The target was dihydrodipicolinate reductase from Alphaproteobacteria.

Target sequence: MAYGAATVSLLAACLFATGPFSASAAAADPMAPKDIQATFFDGRSFTATTPSGVSFRIVFEADGTVRREPTTAKAGAKGEGTWTLGPDGFCTTWKGAKANCFTVTKAGPNAWSVMKGPELKATWTK

Starting minibinder: SEIDRVLANPDSTVDEIIEVVARQISRKFGGGRGVYEALRHDEEMPESVLDAMDDDQEVALLEFVVAIRRAERDGDRAALAAAARKLYDLVAS

Backbone model:
């Protein structure tokens, strides 16, 4: 019993596609919840800007309260609420709304990305 | 829908677009004529409305207010129509 091995000899030296994007293009590791609190939840105001370019002045108080005021319009979502730390970031509960939870990653020297899962929700700047 | 009819009509005014959106918000959340006044004149939205909106609806509200101002300043009707539809649909759902 002979079995034939009709092997096609390929002299191809290259086995790889060109130009795969690197996994290291991912954003920096999320900030630990304690670092978010220490950096931002100290009663000093900072700017939150949505991807659409709408901006708020926002203040997180150490006592667990938060407020925001639109800087682009008066009729907009002026708000008050509460915050808590979560396992991966922080959560806000605006008056009359469900709790929403986010992660924070550094995006530049004065910029942080506020994420809900993979979705950018706001950029914080100081 | 009412938003589809108004936006399909090229002769619809800024005021007519605001009225349709304000009516939808008022049906869902209340606030009455105060909703229209807040949108048209960029005044504080009734508290009952803001208390009832989720974050996406609140952002879309602000986008619409900004788009009204741009439409009046620059004539950008397309941006106004897009913001109006987004807010209307988010409130209708």
């Amino acid at each position: 019993m002979a079995y034939g091995a009709a092997t096609v000899s390929l002299l191809a030296a290259c086995l790889f596609a060109t130009g795969p994007f690197s996994a290291s293009a991912a954003a920096a590791d999320p900030m630990a919840p304690k670092d978010i609190q220490a950096t931002f939840f100290d009663g000093r105001s900072f700017t939150a800007t949505t991807p659409s370019g709408v901006s708020f002045r926002i203040v997180f108080e150490a006592d667990g309260t938060v407020r925001r005021e639109p800087t682009t319009a008066k009729a907009g979502a002026k708000g008050e609420g509460t915050w808590t730390l979560g396992p991966d970031g922080f959560c806000t509960t605006w008056k009359g709304a469900k709790a929403n939870c986010f992660t924070v990653t550094k995006a530049g020297p004065n910029a942080w990305s506020v994420m809900k899962g993979p979705e950018l929700k706001a950029t914080w700047t100081k | 829908s009412e938003i589809d009819r108004v936006l399909a009509n090229p002769d619809s005014t800024v005021d007519e677009i605001i009225e349709v959106v304000a009516r939808q918000i008022s049906r869902k959340f209340g606030g009455g004529r105060g909703v229209y006044e807040a949108l048209r004149h960029d005044e504080e939205m009734p508290e009952s409305v803001l208390d009832a909106m989720d974050d996406d609806q609140e952002v879309a509200l602000l986008e619409f207010v900004v788009a009204i101002r741009r439409a009046e300043r620059d004539g950008d009707r397309a941006a106004l129509a897009a913001a109006a539809r987004k807010l209307y649909d988010l409130v209708a759902s």

All structures here were modeled, and every effect on binding is a prediction drawn from them, not a measurement.

The first mutant was D42E+E43F+L50V. In a binder loop, Asp42 had rested against target Ala73 and Lys74 and hydrogen-bonded to the backbone of Lys74 and Ala75, while Glu43 only grazed those last two. Binder Leu50, in helix 4, had touched target Ala77. The mutant ranked lower than the starting design. It could not be placed reliably on the target, and the loss could not be assigned to any one edit.

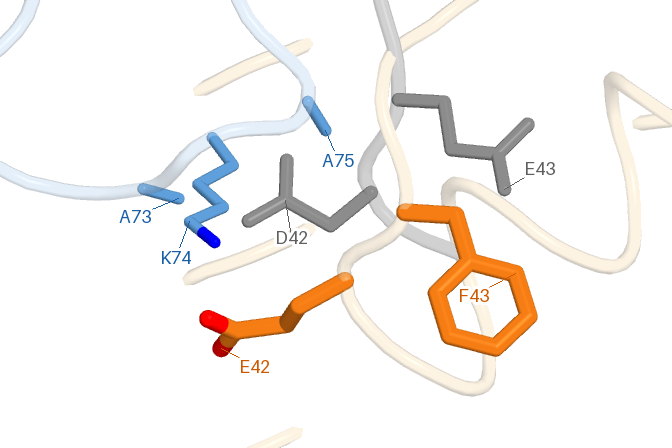
D42E and E43F are shown near target Ala73, Lys74 and Ala75, with old side chains gray, new ones orange and target residues blue. Only one of the repeated predictions is pictured each time, with dashes for its possible hydrogen bonds; only those that persist from model to model count as bonds in the text.

D42L changed only the loop aspartate that bonded to the backbone of target Lys74 and Ala75. The calculation disfavored it, and the binding mode became uncertain. Leucine is similar in shape to aspartate but its side chain cannot accept hydrogen bonds, so those backbone bonds probably mattered.

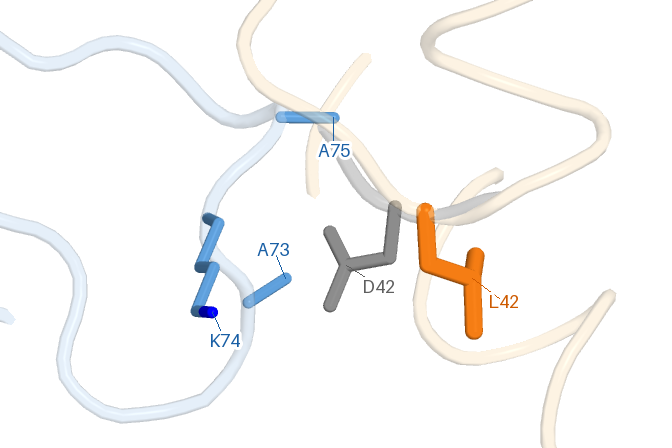
D42L is laid onto the earlier pose beside target Ala73, Lys74 and Ala75.

E44W replaced a glutamate in the same binder loop that had just brushed target Lys74 and Ala75. This mutant was predicted to bind worse. No dependable pose emerged, though a bulky indole may have been hard to accommodate where the two loops met.

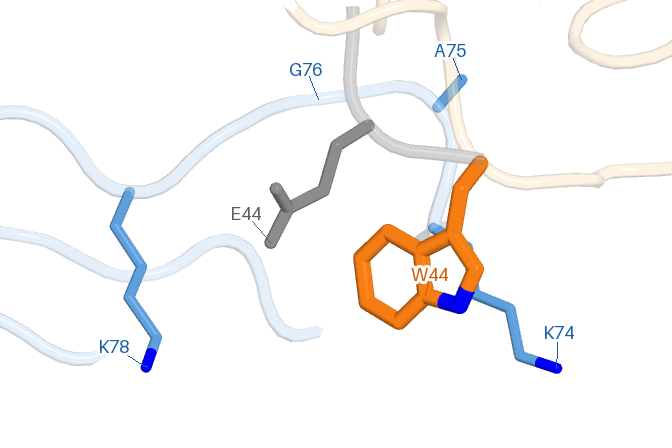
E44W is shown with target Lys74, Ala75, Gly76 and Lys78.

E63V fell in binder helix 5, where Glu63 had lain against target Ser52 and hydrogen-bonded to it. It ranked far lower. The model gave no trustworthy placement. Valine is short and nonpolar, so it presumably could not replace the bond to the serine hydroxyl, and it is also a poorer helix former.

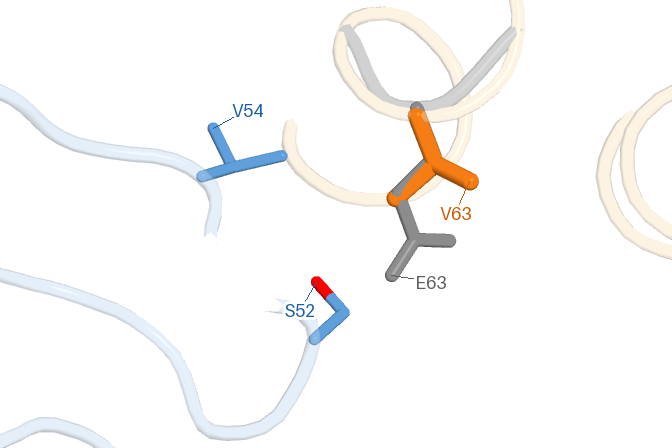
E63V is overlaid on the earlier pose near target Ser52 and Val54.

With E47Y, a helix 4 glutamate that had formed a salt bridge with target Lys95 became tyrosine. The ranking was essentially unchanged, and the starting design remained the running best. Tyr47 made no lasting target contact, while binder Glu58 gained a hydrogen bond to the backbone of target Ala77. The salt bridge seemed dispensable, or else the new bond offset its loss.

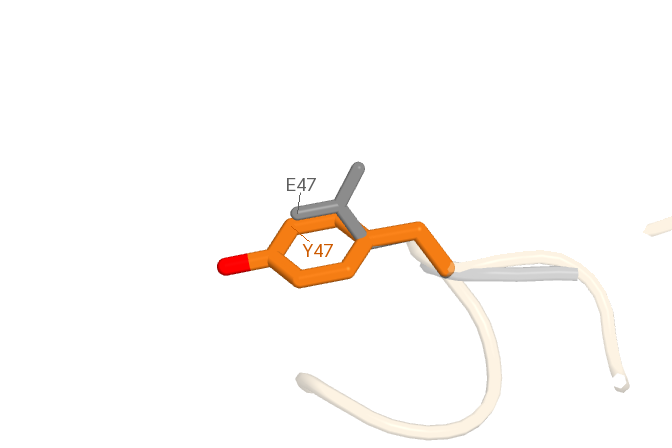
E47Y is shown with the old binder laid onto the new pose and no target residue close enough to draw.

E44P+D55K+E58Q altered the loop glutamate that skimmed target Lys74 and Ala75, together with Asp55 and Glu58 in helix 5, both salt-bridged to target Arg68. The calculation strongly disfavored the combination. Its pose was unresolved. Removing both negative charges and putting a lysine beside the arginine could have caused repulsion, but the edits were not separated here.

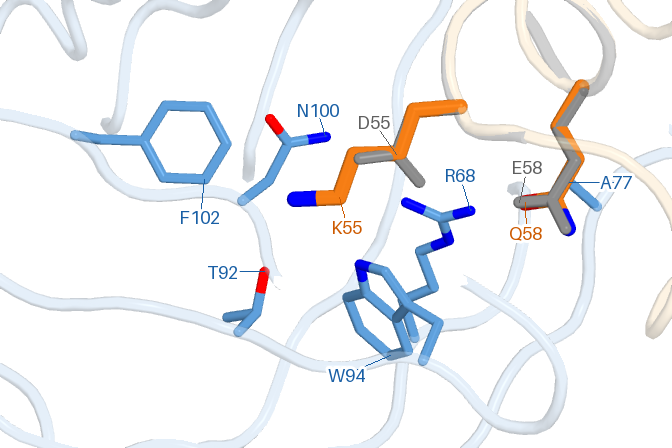
D55K and E58Q are laid onto the earlier pose among target Arg68, Ala77, Thr92, Trp94, Asn100 and Phe102.

In D42E+V59K+E63L, the original binder residues were Asp42, bonded to the backbone of the target's Lys74 loop, Val59, resting on target Thr50, and Glu63, bonded to target Ser52. Predicted binding was much worse. No credible pose was found. Losing the serine's partner echoed E63V, although the longer acid at 42 or the buried charge that Lys59 might introduce could also have contributed.

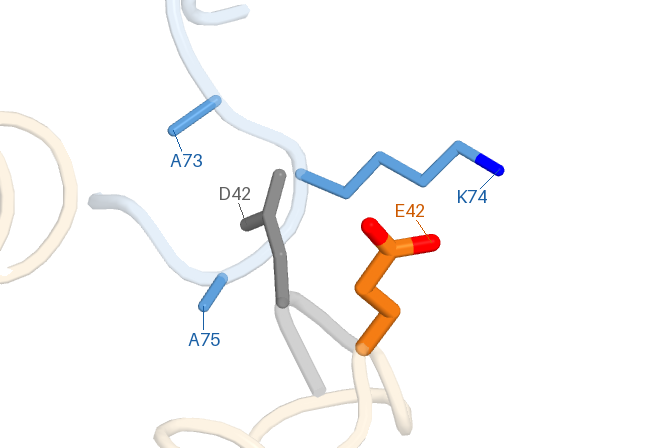
D42E is overlaid on the earlier pose next to target Ala73, Lys74 and Ala75.

L50V alone shortened the helix 4 leucine that sat against target Ala77. It ranked higher and became the running best. Val50 still touched Ala77, and binder Met45 now packed against target Ala75. A more compact branch near the backbone may have let the neighboring loop settle onto the target. The first mutant's loss therefore more likely came from its loop edits.

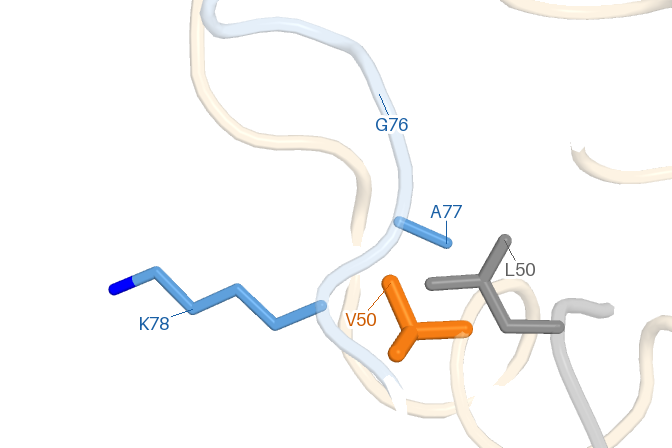
L50V is shown beside target Gly76, Ala77 and Lys78.

V50I added a carbon to the binder valine lying on target Ala77. The calculation had no clear preference, so valine stayed. Ile50 kept the same contact. Both residues branch at the beta carbon, unlike leucine, which suggested that shape counted for more than size here.

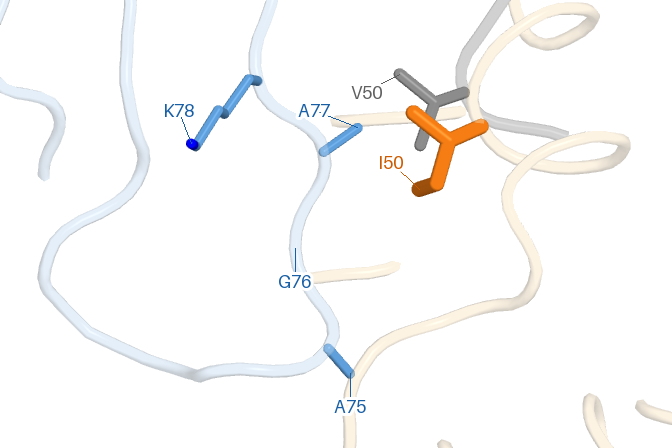
V50I is shown with target Ala75, Gly76, Ala77 and Lys78.

D55N+V59F+A81E came next. In binder helix 5, Asp55 had paired with target Arg68 and Val59 had touched target Thr50; Ala81, in helix 6, had no regular target contact. This mutant was predicted to bind better, and all three edits were carried forward. Asn55 hydrogen-bonded to Arg68 and touched target Ala97, Phe59 packed against target Phe56 and Arg68, and Glu81 stayed clear of the interface. An aromatic ring plausibly covered the target's strands more fully than valine had, but this mutant alone could not apportion the credit.

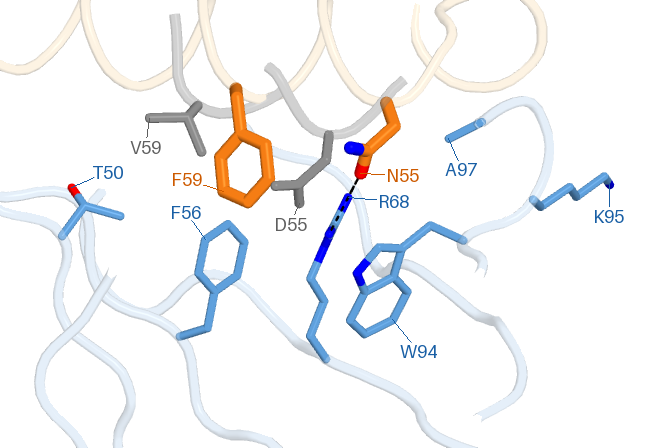
D55N and V59F are shown among target Thr50, Phe56, Arg68, Trp94, Lys95 and Ala97.

E44P was then made singly, at the loop glutamate that by now only grazed target Lys74. The calculation favored it, making it the running best. Pro44 packed against Lys74, and binder Phe59 gained contact with target Val54 while leaving Arg68. Binder Asp42 lost its contact with target Ala73, and binder Glu58 its salt bridge to Arg68. Proline may have stiffened the loop while offering a small nonpolar surface to the lysine's carbon chain. In hindsight, the edits at 55 and 58 were the likelier problem in E44P+D55K+E58Q.

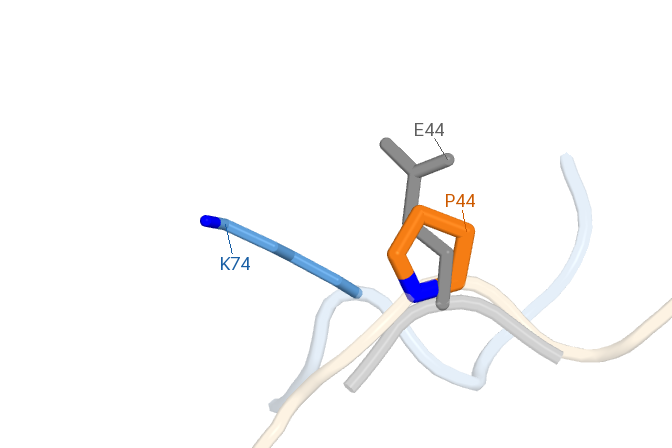
E44P is shown next to target Lys74.

F59S put serine in place of the helix 5 ring that covered target Thr50, Val54 and Phe56. The mutant ranked far below the running best. Ser59 held no consistent target contact, and binder Pro44 came off target Lys74, although Asp42 regained target Ala73. A small polar side chain probably left this largely hydrophobic patch uncovered.

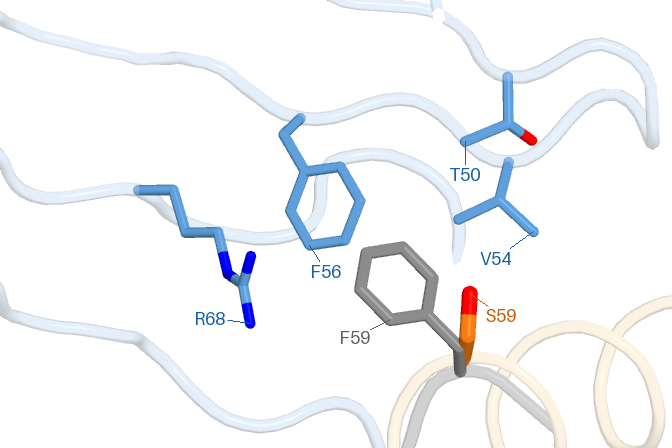
F59S is shown facing target Thr50, Val54, Phe56 and Arg68.

R70L replaced a helix 5 arginine that made only glancing contact with target Ser52 and Gly53. Predicted binding stayed about the same, and the edit was not kept. Leu70 did not engage the target steadily, so this edge position appeared to contribute little with either residue.

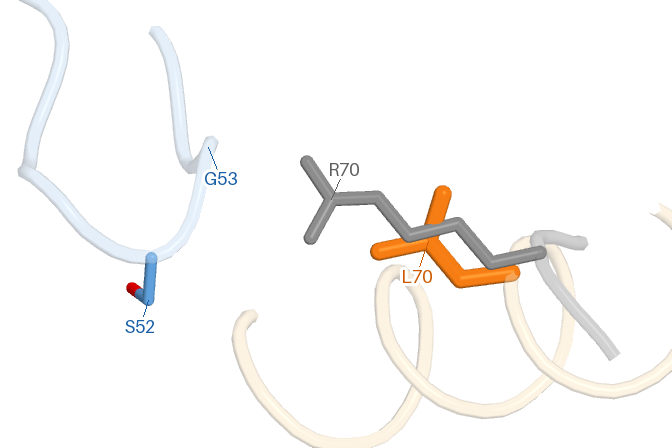
R70L is shown near target Ser52 and Gly53.

L62D changed a helix 5 leucine nestled among target Val54, Phe56, Pro70, Thr72 and Gly76. It was disfavored by the calculation. Asp62 still touched Val54, Phe56 and Gly76 and hydrogen-bonded to the backbone of Ala77, but lost Pro70 and Thr72. Elsewhere, binder Asp42 gained contacts with target Ala73 and Ala75, and the backbone of binder Val50 bonded to target Lys95. However, binder Pro44, Phe59 and Leu61 parted from target Lys74, Val54 and Ala75, respectively. The new hydrogen bonds apparently did not repay the lost packing and the cost of a charge in a nonpolar pocket.

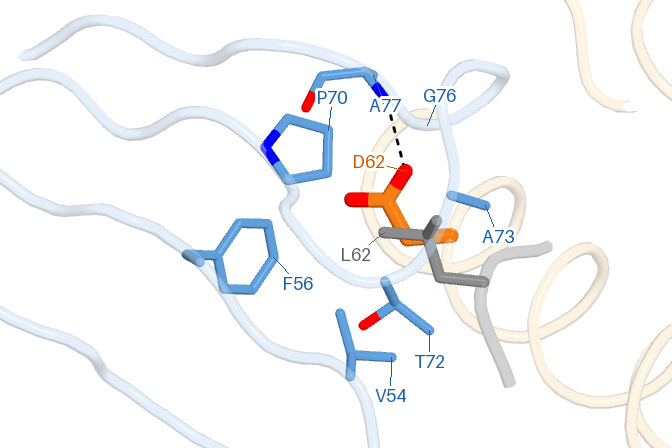
L62D is shown among target Val54, Phe56, Pro70, Thr72, Ala73, Gly76 and Ala77.

N55D restored the original aspartate in helix 5, where Asn55 had hydrogen-bonded to target Arg68. The reversion was predicted to bind worse. Asp55 formed a salt bridge with Arg68, so the contacts alone did not explain the drop. A charged group may have cost more to strip of water than the neutral amide. Whatever the cause, asparagine was preferred here in its own right.

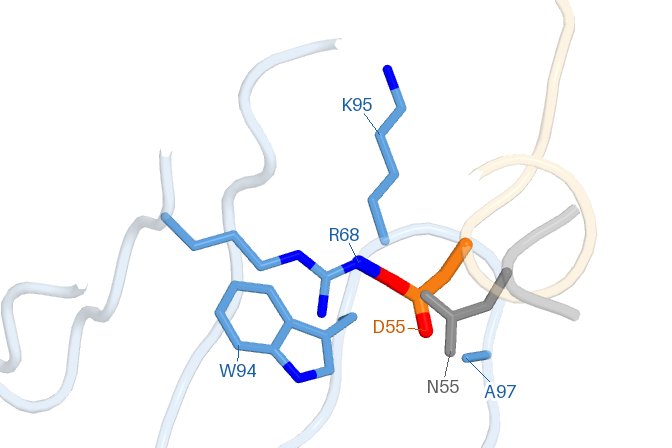
N55D is shown with target Arg68, Trp94, Lys95 and Ala97.

P44D exchanged the loop proline lying against target Lys74 for aspartate. It ranked lower, and proline was retained. Asp44 scarcely reached the lysine despite their opposite charges, much like the original glutamate. This supported the idea that packing and loop shape mattered more than charge at this position.

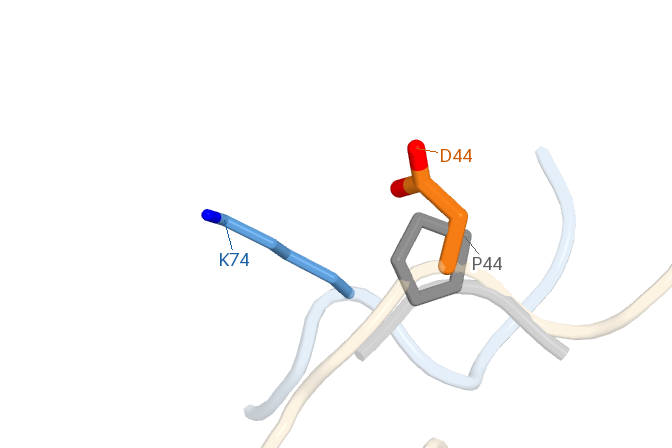
P44D is shown beside target Lys74.

The best design overall carried E44P+L50V+D55N+V59F+A81E. It ranked far higher than the start, and its interface was predicted with confidence.

Final minibinder: SEIDRVLANPDSTVDEIIEVVARQISRKFGGGRGVYEALRHDEPMPESVVDAMDNDQEFALLEFVVAIRRAERDGDRAALEAAARKLYDLVAS

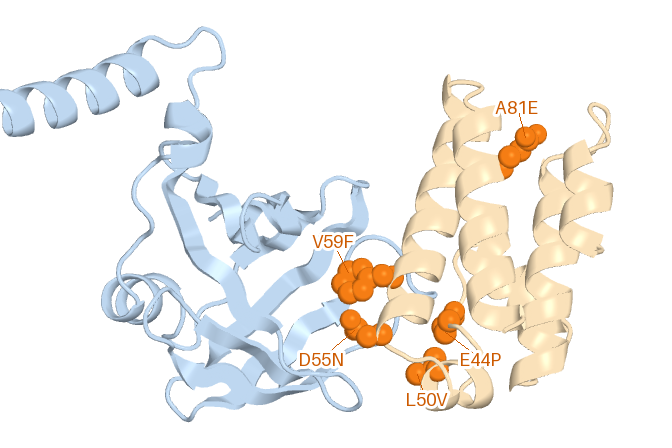
The final complex is shown with the target pale blue, the binder pale orange and the side chains that differ from the start as orange spheres.

The predictions favored a hydrophobic center on binder helix 5: an aromatic ring at 59 over target Thr50, Val54 and Phe56, and leucine at 62 between the target's strands and its Thr72–Gly76 loop. Around that center they favored hydrogen-bonding side chains, namely Glu63 for target Ser52, neutral Asn55 for target Arg68, and Asp42 for the backbone of target Lys74. Proline suited 44, against that same lysine, and a beta-branched residue suited 50. Binder Met45, Leu61, Val65 and Arg69 also met the target loop in the final model but were never varied, while 47 and 70 tolerated the replacements tried.

The changes to avoid, by these calculations, were a small polar residue at 59, an acid at 62, a nonpolar residue at 42 or 63, and tryptophan or an acid at 44. Pairing charges with the target's lysines and arginine was a less reliable guide than close nonpolar packing bordered by well-placed hydrogen bonds.